# Nanobody design against the GK1464-like domain-containing protein from Priestia

Target sequence: MEYVKRETAISELTHHMDDILNKYNLQGVSVYEEEGEGNHYYLGYTVKKDDHVFMLNRPYIKDKDGKLAVEKQEWTVQGNEGETNGYTSLEDAFQKIDEIIH

Starting nanobody: EVQLVESGGGVVQPGGSLRLSCAASGFTISRYLSYWYRQAAGIERELIAAIDSDGKTTYVDSVKGRFTISRDNSENTMYLQMNSLRAEDTGLYYCATFVPIAPGLHRRYWGQGTLVTVSS

The two are predicted to dock like this:
């Protein structure tokens, strides 16, 4: 596992926001973070597409110094109608979002 | 400081009604996407209802037609009206809101939960 500072992990996601916004025709994108139980942490995106808002997140693990490493290369998609997981890429996650919208 | 506090849980008979409250402080609840979740014993926390900044509401199929999410902006409070309650609705009910904490960065905040028990 490669541990990085929280700010570095957030910066990495932030760096891709414009590409994601344009590639998936979004009306909005923000970085999302949430502390989990124990040393678990979640980072990803809140996105707006048409009249829908979704959250996409990926699990991280914190070390004793508060640095983060990706725990699993798997995205969870949460929308107004529920949560699904197991998406191994952002493209797969956004394909699910498009299915929910239509 | 951002806080969410749920209240209104209790014990009711099947077919009964409860109204849950989620009082927000440290931010204006009507500006952001907010949710109600529930968690039954031994099960992962389940999203059940959402309301966005435009007031658009959505519900999972298991609660459609029985539960209503709403807000009172003068009291900075979100509500969940639960009607026609069933035993399967028993669980801890949580509210959650996405709040911006920096430019381009949001965090989801949770309340402590309020217990709803549906039993005869």
């Amino acid at each position: 596992m490669e541990y990085v500072k929280r700010e570095t992990a957030i910066s990495e996601l932030t760096h891709h926001m414009d590409d994601i916004l344009n590639k998936y025709n979004l009306q909005g994108v923000s970085v999302y973070e949430e502390e989990g139980e124990g040393n678990h942490y979640y980072l990803g995106y809140t996105v707006k597409k048409d009249d829908h808002v979704f959250m996409l997140n990926r699990p991280y693990i914190k070390d004793k110094d508060g640095k983060l490493a990706v725990e699993k290369q798997e995205w969870t998609v949460q929308g107004n109608e529920g949560e699904t997981n197991g998406y191994t890429s952002l493209e797969d996650a956004f394909q699910k979002i498009d299915e929910i919208i239509h | 400081e951002v806080q969410l506090v749920e209240s209104g849980g209790g014990v009711v008979q099947p077919g009964g009604s409860l109204r849950l409250s989620c009082a927000a402080s440290g931010f204006t609840i009507s500006r952001y996407l907010s949710y109600w979740y529930r968690q039954a014993a031994g099960i992962e926390r389940e999203l059940i209802a959402a309301i966005d900044s435009d007031g658009k509401t959505t519900y999972v199929d298991s609660v459609k037609g029985r539960f209503t999410i709403s807000r009172d902006n003068s009291e900075n409070t979100m509500y969940l009206q639960m009607n026609s309650l069933r035993a399967e609705d028993t669980g801890l009910y949580y509210c959650a809101t996405f709040v911006p904490i920096a430019p381009g960065l949001h965090r989801r905040y949770w309340g402590q939960g309020t217990l709803v028990t549906v039993s005869s």

All structures and binding effects described here were predicted by computation, and none was measured.

## CDR3 along the target strand around Tyr32

The first mutant was D54N/G104Y, with residues numbered sequentially along each chain. Binder Asp54 in CDR2 had only grazed target Lys48, while Gly104 in CDR3 made a backbone hydrogen bond with target Val31. Predicted affinity rose, and this mutant became the reference, the design on which further replacements were made and judged. Tyr104 kept the backbone bond and added packing against Met17 in a target helix, whereas Asn54 had no lasting contact. The added hydrophobic contact was the likelier cause, although neither replacement was tested alone.

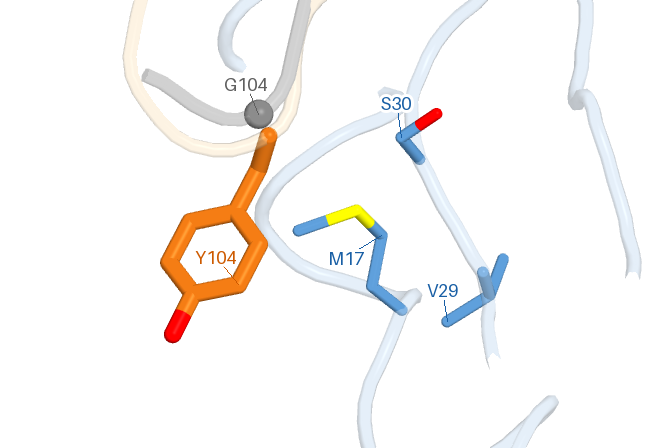
G104Y beside target Met17, Val29 and Ser30, with the old side chain in gray, the new one in orange and target residues in blue. Dashes in these pictures mark polar contacts in a single prediction; the text counts only contacts that most of the models share.

L105V/R108Y changed two CDR3 residues. Leu105 had rested against target Ile10, Val31 and Glu33, and Arg108 had packed against and hydrogen-bonded to target Tyr32 while forming a salt bridge with Glu34. The mutant ranked far lower, and the model could not place it reliably. Shorter reach at 105 or the altered charge and shape at 108 could have been responsible.

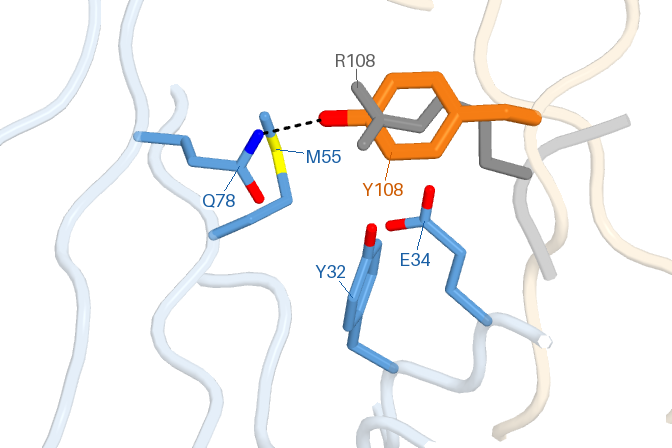
R108Y with target Tyr32, Glu34, Met55 and Gln78.

F98L replaced a CDR3 ring that lay against target Tyr32 and Met55. The result was a predicted gain, and Leu98 joined the reference. Leucine retained only the Tyr32 contact; elsewhere, binder Leu47 gained packing against target Glu81, and binder His106 lost a hydrogen bond to target Ser30. A smaller hydrophobic side chain may have let the nanobody settle more comfortably, though the contacts gave no clear explanation.

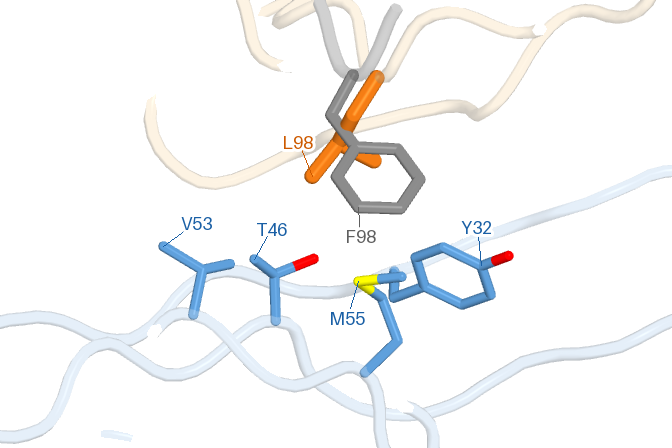
F98L among target Tyr32, Thr46, Val53 and Met55.

L98W/Y104A enlarged the residue touching target Tyr32 and removed the ring touching target Met17. By the model, this mutant was much less likely to bind. No dependable complex emerged, perhaps because tryptophan crowded the strand, alanine gave up the helix contact, or both.

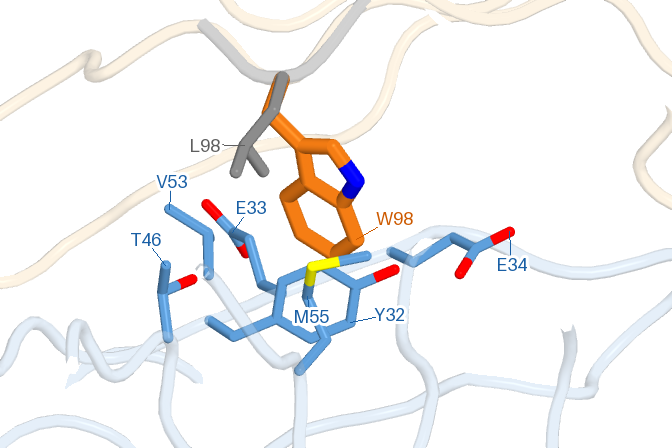
L98W laid onto the earlier design's pose, with target Tyr32, Glu33, Glu34, Thr46, Val53 and Met55.

In R107S/R108G, two neighboring arginines were replaced. Arg107 had leaned on target Glu33, while Arg108 had hydrogen-bonded to target Tyr32 and Gln78, paired with the Glu33 backbone and formed the Glu34 salt bridge. Predicted affinity fell steeply, and the binding geometry became uncertain. Removing two long side chains probably stripped packing from this acidic strand, and glycine may also have loosened the loop.

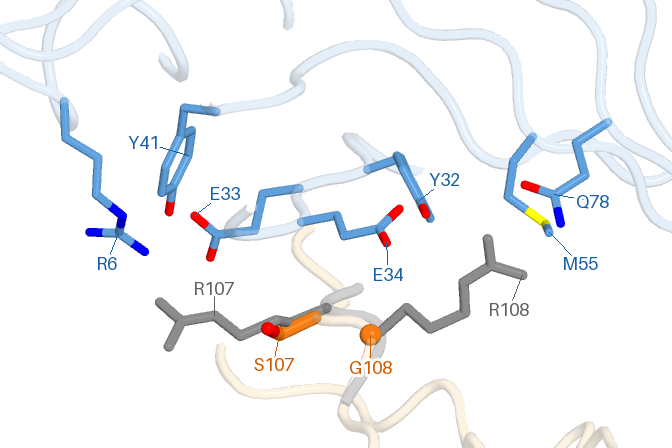
R107S/R108G laid onto the earlier design's pose, near target Arg6, Tyr32, Glu33, Glu34 and Gln78.

Y35L/H106A involved CDR1 as well as CDR3. Binder Tyr35 had touched target Met55, and His106 had lain against target Ser30 and Thr46 while its backbone bonded to Val31 and Glu33. A large predicted loss followed, with no trustworthy placement. Alanine can still make backbone bonds, so lost side-chain packing at either position was a plausible cause.

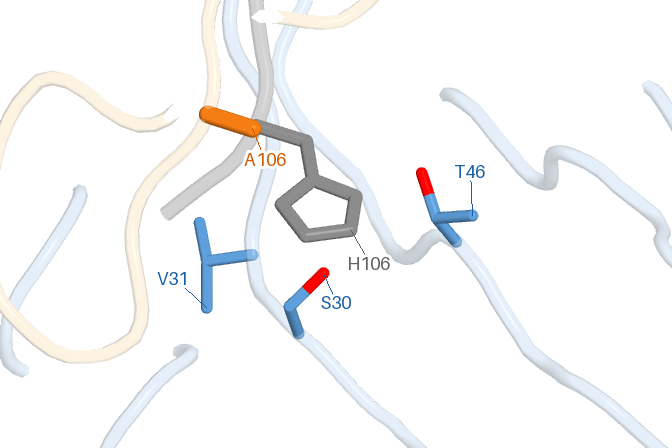
H106A next to target Ser30, Val31 and Thr46.

R107N changed only the arginine resting on target Glu33. It was expected to hurt severely, and the model settled on no clear binding mode. That modest contact hardly explained so large an effect, but arginine's length and positive charge may both have mattered beside the target's run of glutamates.

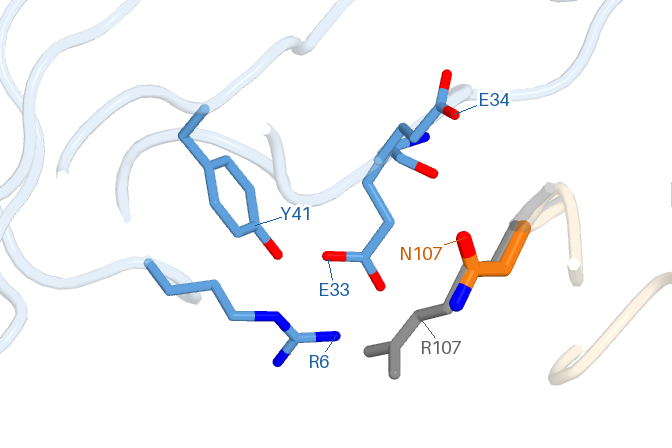
R107N with target Arg6, Glu33, Glu34 and Tyr41.

## The Asn80 loop and the target's hydrophobic patches

A50Y/Y104K altered a CDR2 alanine that touched target Asn80 and the tyrosine that covered target Met17. The mutant ranked far below the reference and could not be positioned with confidence. Tyrosine may have been too bulky beside the Asn80 loop, and lysine may have been a poor substitute for a ring against methionine.

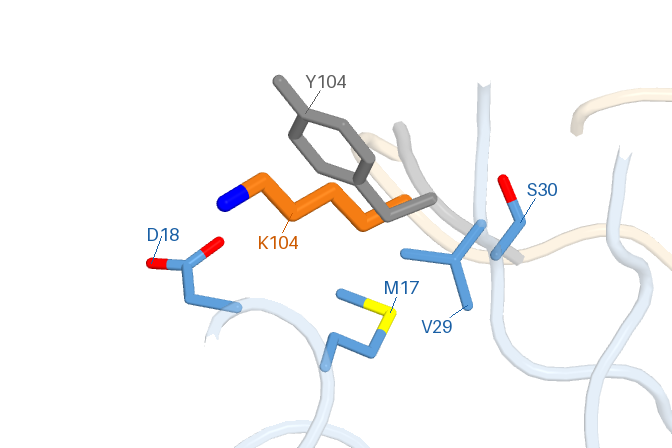
Y104K near target Met17, Asp18, Val29 and Ser30.

L33I exchanged the CDR1 leucine on target Val53 for its isomer. Predicted affinity fell. Ile33 lost Val53 and only brushed target Asn80, although binder Leu98 picked up target Met55. Branching closer to the backbone apparently kept an equally hydrophobic side chain from reaching its partner.

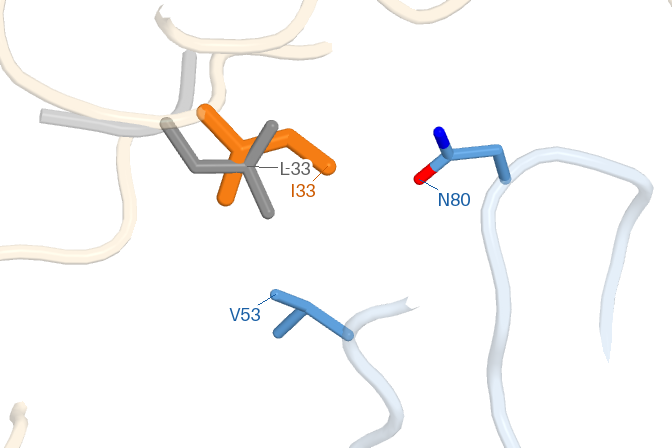
L33I with target Val53 and Asn80.

Y35R/L105D put charges in place of Tyr35, which touched target Met55, and Leu105, which touched target Ile10, Val31 and Glu33. The model judged binding much less likely and gave no reliable complex. Either charge could have been costly to bury against hydrophobic residues, and aspartate may also have been repelled by Glu33.

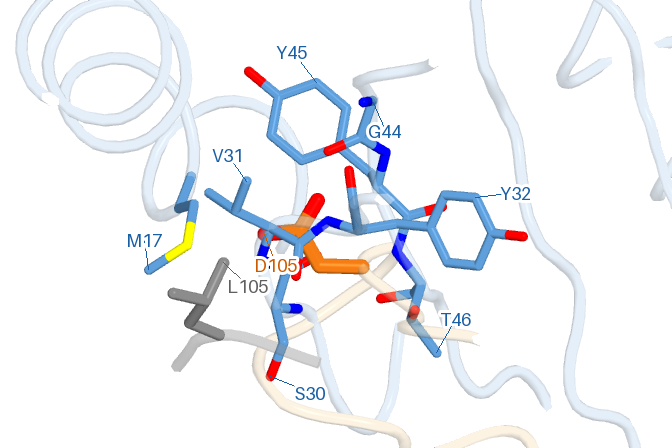
L105D laid onto the earlier design's pose, near target Met17, Ser30, Val31, Tyr32 and Thr46.

T58S removed a methyl group from the CDR2 threonine lying against target Asn80. Predicted affinity was essentially unchanged, and the reference kept threonine. Ser58 preserved the packing and added a hydrogen bond to the Asn80 backbone. The methyl seemed dispensable, and the new bond may merely have replaced one to water.

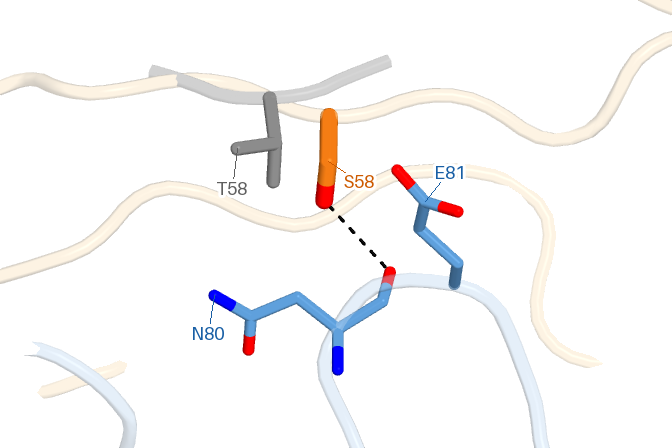
T58S beside target Asn80 and Glu81.

## The surface around target Ile10, Val31 and Tyr32

L98T/L105H made two leucines more polar, the first on target Tyr32 and the second on target Ile10, Val31 and Glu33. This mutant ranked lower. Both new residues kept those partners, and His105 added a hydrogen bond to Glu33. However, binder Leu47 lost target Glu81, and binder Arg108 lost its salt bridge to target Glu34. The extra bond presumably did not repay those losses and the cost of burying polar groups.

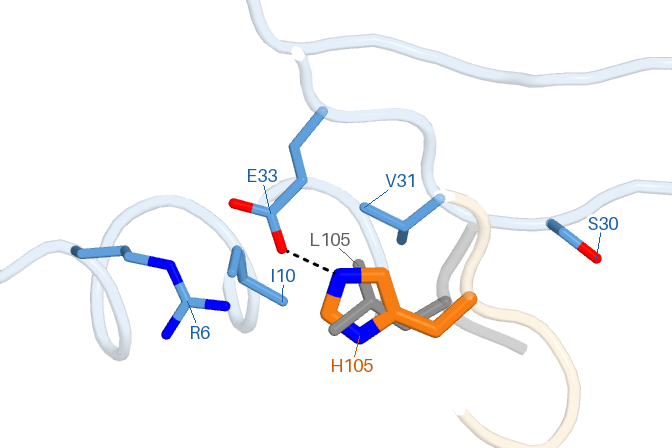
L105H among target Arg6, Ile10, Ser30, Val31 and Glu33.

A50N/L105F changed the alanine beside target Asn80 together with the same leucine on target Ile10, Val31 and Glu33. It ranked about level with the reference and was not adopted. Asn50 packed against Asn80 and hydrogen-bonded to its backbone, Phe105 kept leucine's partners, and binder His106 gained a hydrogen bond to target Thr46. The site appeared to accept a larger hydrophobic residue at 105, though opposing effects of the two replacements could have canceled.

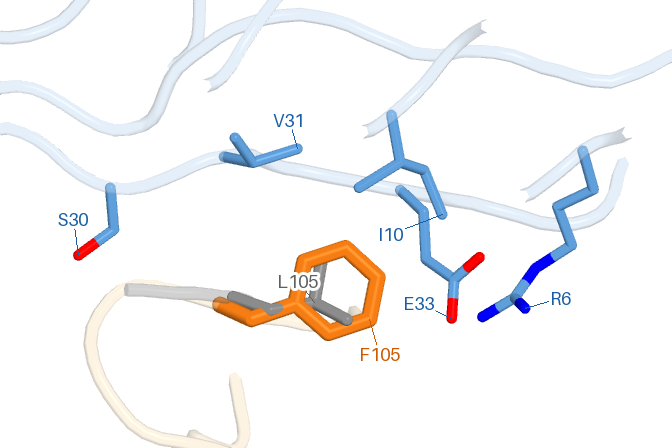
L105F with target Arg6, Ile10, Ser30, Val31 and Glu33.

L33Y/L105V enlarged the residue on target Val53 and shortened the one on target Ile10, Val31 and Glu33. The predicted loss was large, leaving no credible bound arrangement. Both mutants carrying Val105 had now fared badly, which suggested that valine filled the site poorly, but each carried another replacement that could have been to blame.

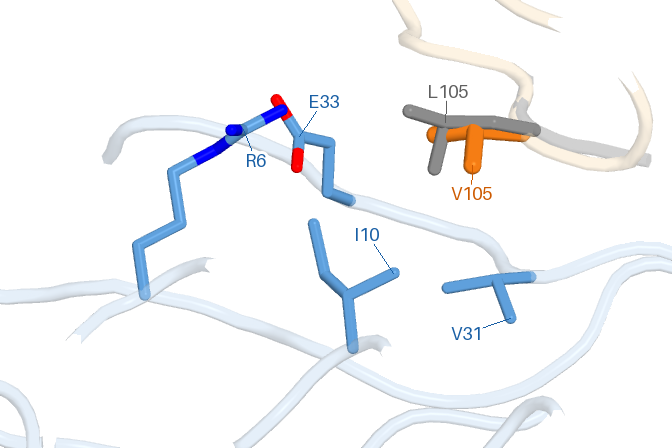
L105V near target Arg6, Ile10, Val31 and Glu33.

L98F/R108E restored the original ring where leucine touched target Tyr32 and reversed the charge of the arginine paired with target Glu34. Modeled affinity dropped sharply, and the nanobody's position was unresolved. Phenylalanine had already ranked below leucine at 98, and repulsion between binder Glu108 and target Glu34 probably added to the cost.

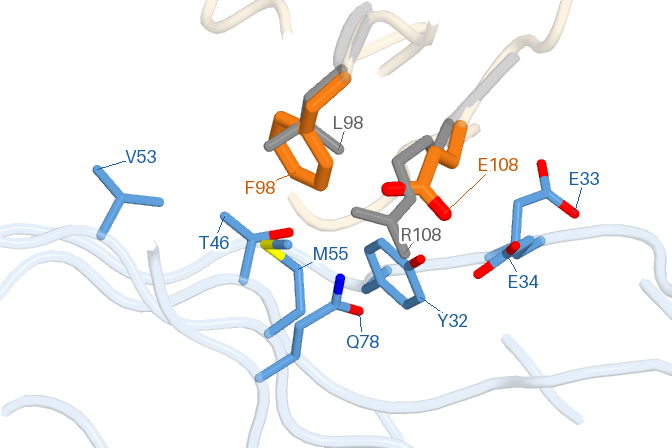
L98F/R108E laid onto the earlier design's pose, near target Tyr32, Glu33, Glu34, Met55 and Gln78.

L98Y/L105M again replaced the leucine on target Tyr32 and the leucine on the target's Ile10 patch. The pair was expected to hurt greatly, and it yielded no convincing complex. The result fitted a preference for leucine over aromatic residues at 98, although the more flexible methionine at 105 could also have contributed.

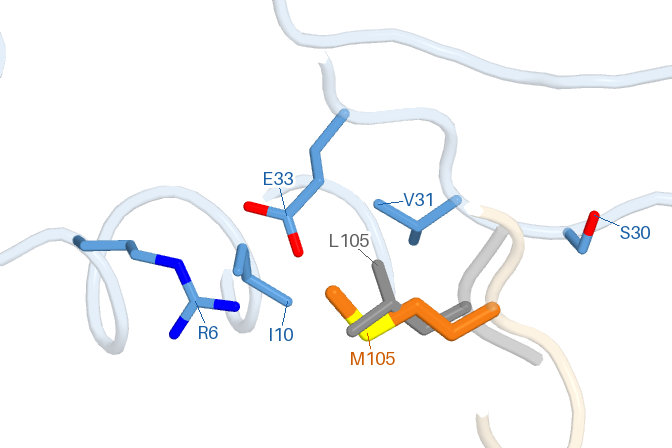
L105M beside target Arg6, Ile10, Ser30, Val31 and Glu33.

## CDR2 at target Asn80 and CDR3 across Ser30 to Glu34

T58M/H106L replaced the threonine against target Asn80 and the histidine that touched target Ser30 and Thr46 while pairing with the strand backbone. Binding became far less likely by the model, which found no well-defined placement. Both sites offered polar partners, which may have suited these hydrophobic side chains poorly.

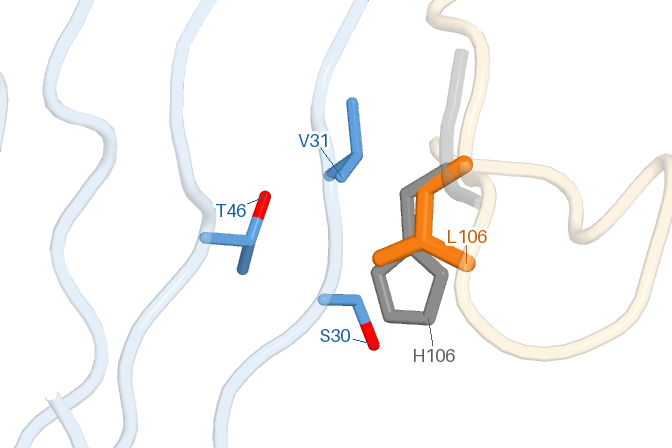
H106L with target Ser30, Val31 and Thr46.

A50N/R108F revisited the alanine on target Asn80 and the arginine that engaged target Tyr32, Glu33, Glu34 and Gln78. It brought a large predicted gain, and both replacements entered the reference. Asn50 hydrogen-bonded to the Asn80 backbone. Phe108 gave up the salt bridge and side-chain hydrogen bonds, kept the backbone bond to Glu33, and packed against target Tyr32, Glu34 and Met55. Binder Leu98 also reached Met55, while binder Leu105 lost its contact with Glu33.

A nonpolar ring against Tyr32 and Met55 may have been worth more than polar bonds that compete with water. The earlier neutral result with A50N pointed toward Phe108, but neither replacement was isolated. The similar Tyr108 had appeared in a much lower-ranked mutant, possibly because of its hydroxyl or the accompanying Val105.

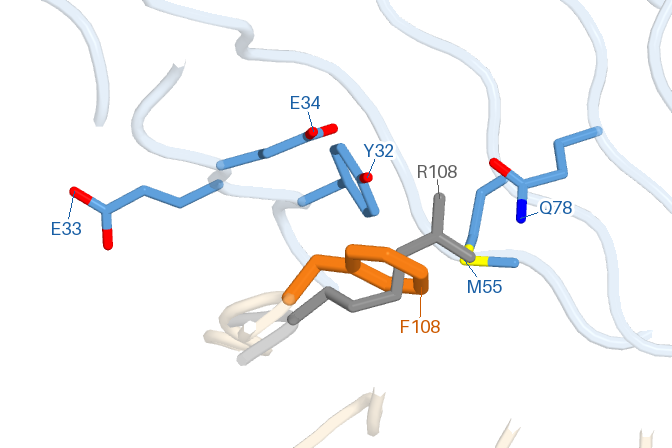
R108F among target Tyr32, Glu33, Glu34, Met55 and Gln78.

I101Y/H106Y placed two tyrosines in CDR3. Ile101 had made only glancing contact with target Arg6 and Glu33, while His106 touched target Ser30 and bonded through its backbone to Val31 and Glu33. Predicted affinity fell far below that of the new reference, with no reliable structure to show why. The larger rings may have disturbed the loop's fit along the strand.

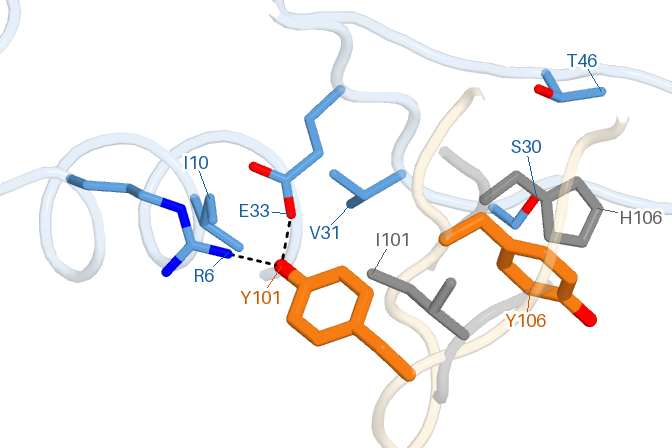
I101Y/H106Y with target Arg6, Ile10, Ser30, Val31, Glu33 and Thr46.

## The whole interface

The best design carried A50N/D54N/F98L/G104Y/R108F and ranked far higher than the start, with a confidently predicted interface.

Final nanobody: EVQLVESGGGVVQPGGSLRLSCAASGFTISRYLSYWYRQAAGIERELIANIDSNGKTTYVDSVKGRFTISRDNSENTMYLQMNSLRAEDTGLYYCATLVPIAPYLHRFYWGQGTLVTVSS

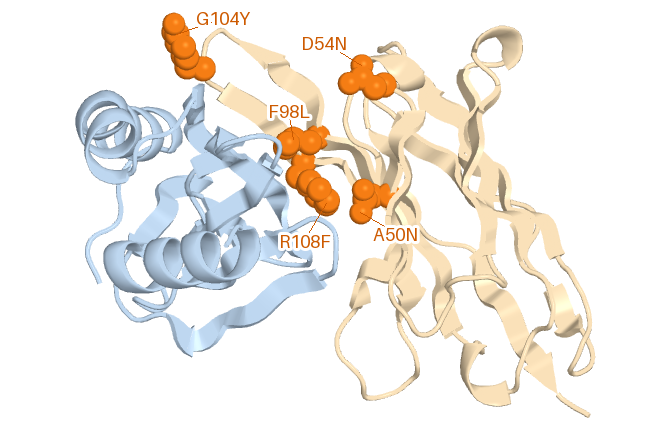
The final complex, with the target in pale blue, the binder in pale orange and side chains that differ from the start as orange spheres.

The predictions favored a CDR3 whose backbone paired with target Val31 and Glu33 through binder positions 104, 106 and 108, surrounded by well-fitted hydrophobic side chains. The preferred set was Tyr104 on target Met17, leucine or possibly phenylalanine at 105 on target Ile10 and Val31, and Leu98 with Phe108 on target Tyr32 and Met55. They also favored keeping binder Arg107 beside target Glu33 and Glu35, and binder His106 against target Ser30, although His106 was only ever changed in double mutants.

Outside CDR3, the model favored binder Leu33 on target Val53 and binder Tyr35 on target Met55, with small or modestly sized polar residues at 50 and 58 beside target Asn80. Framework contacts, including binder Tyr37, Arg45 and Trp110 with target Gln78, Glu37 and Glu34 respectively, were present but never varied.

The clearest things to avoid, by these predictions, were isoleucine at 33, asparagine at 107 and phenylalanine in place of leucine at 98. Double mutants also cast doubt on larger rings at 98, short or polar residues at 105, glycine or glutamate at 108, bulky residues at 50 and 58, and removal of the tyrosines at 35 and 104. An added hydrogen bond did not by itself assure a predicted gain; side-chain fit around the paired backbone appeared to matter more.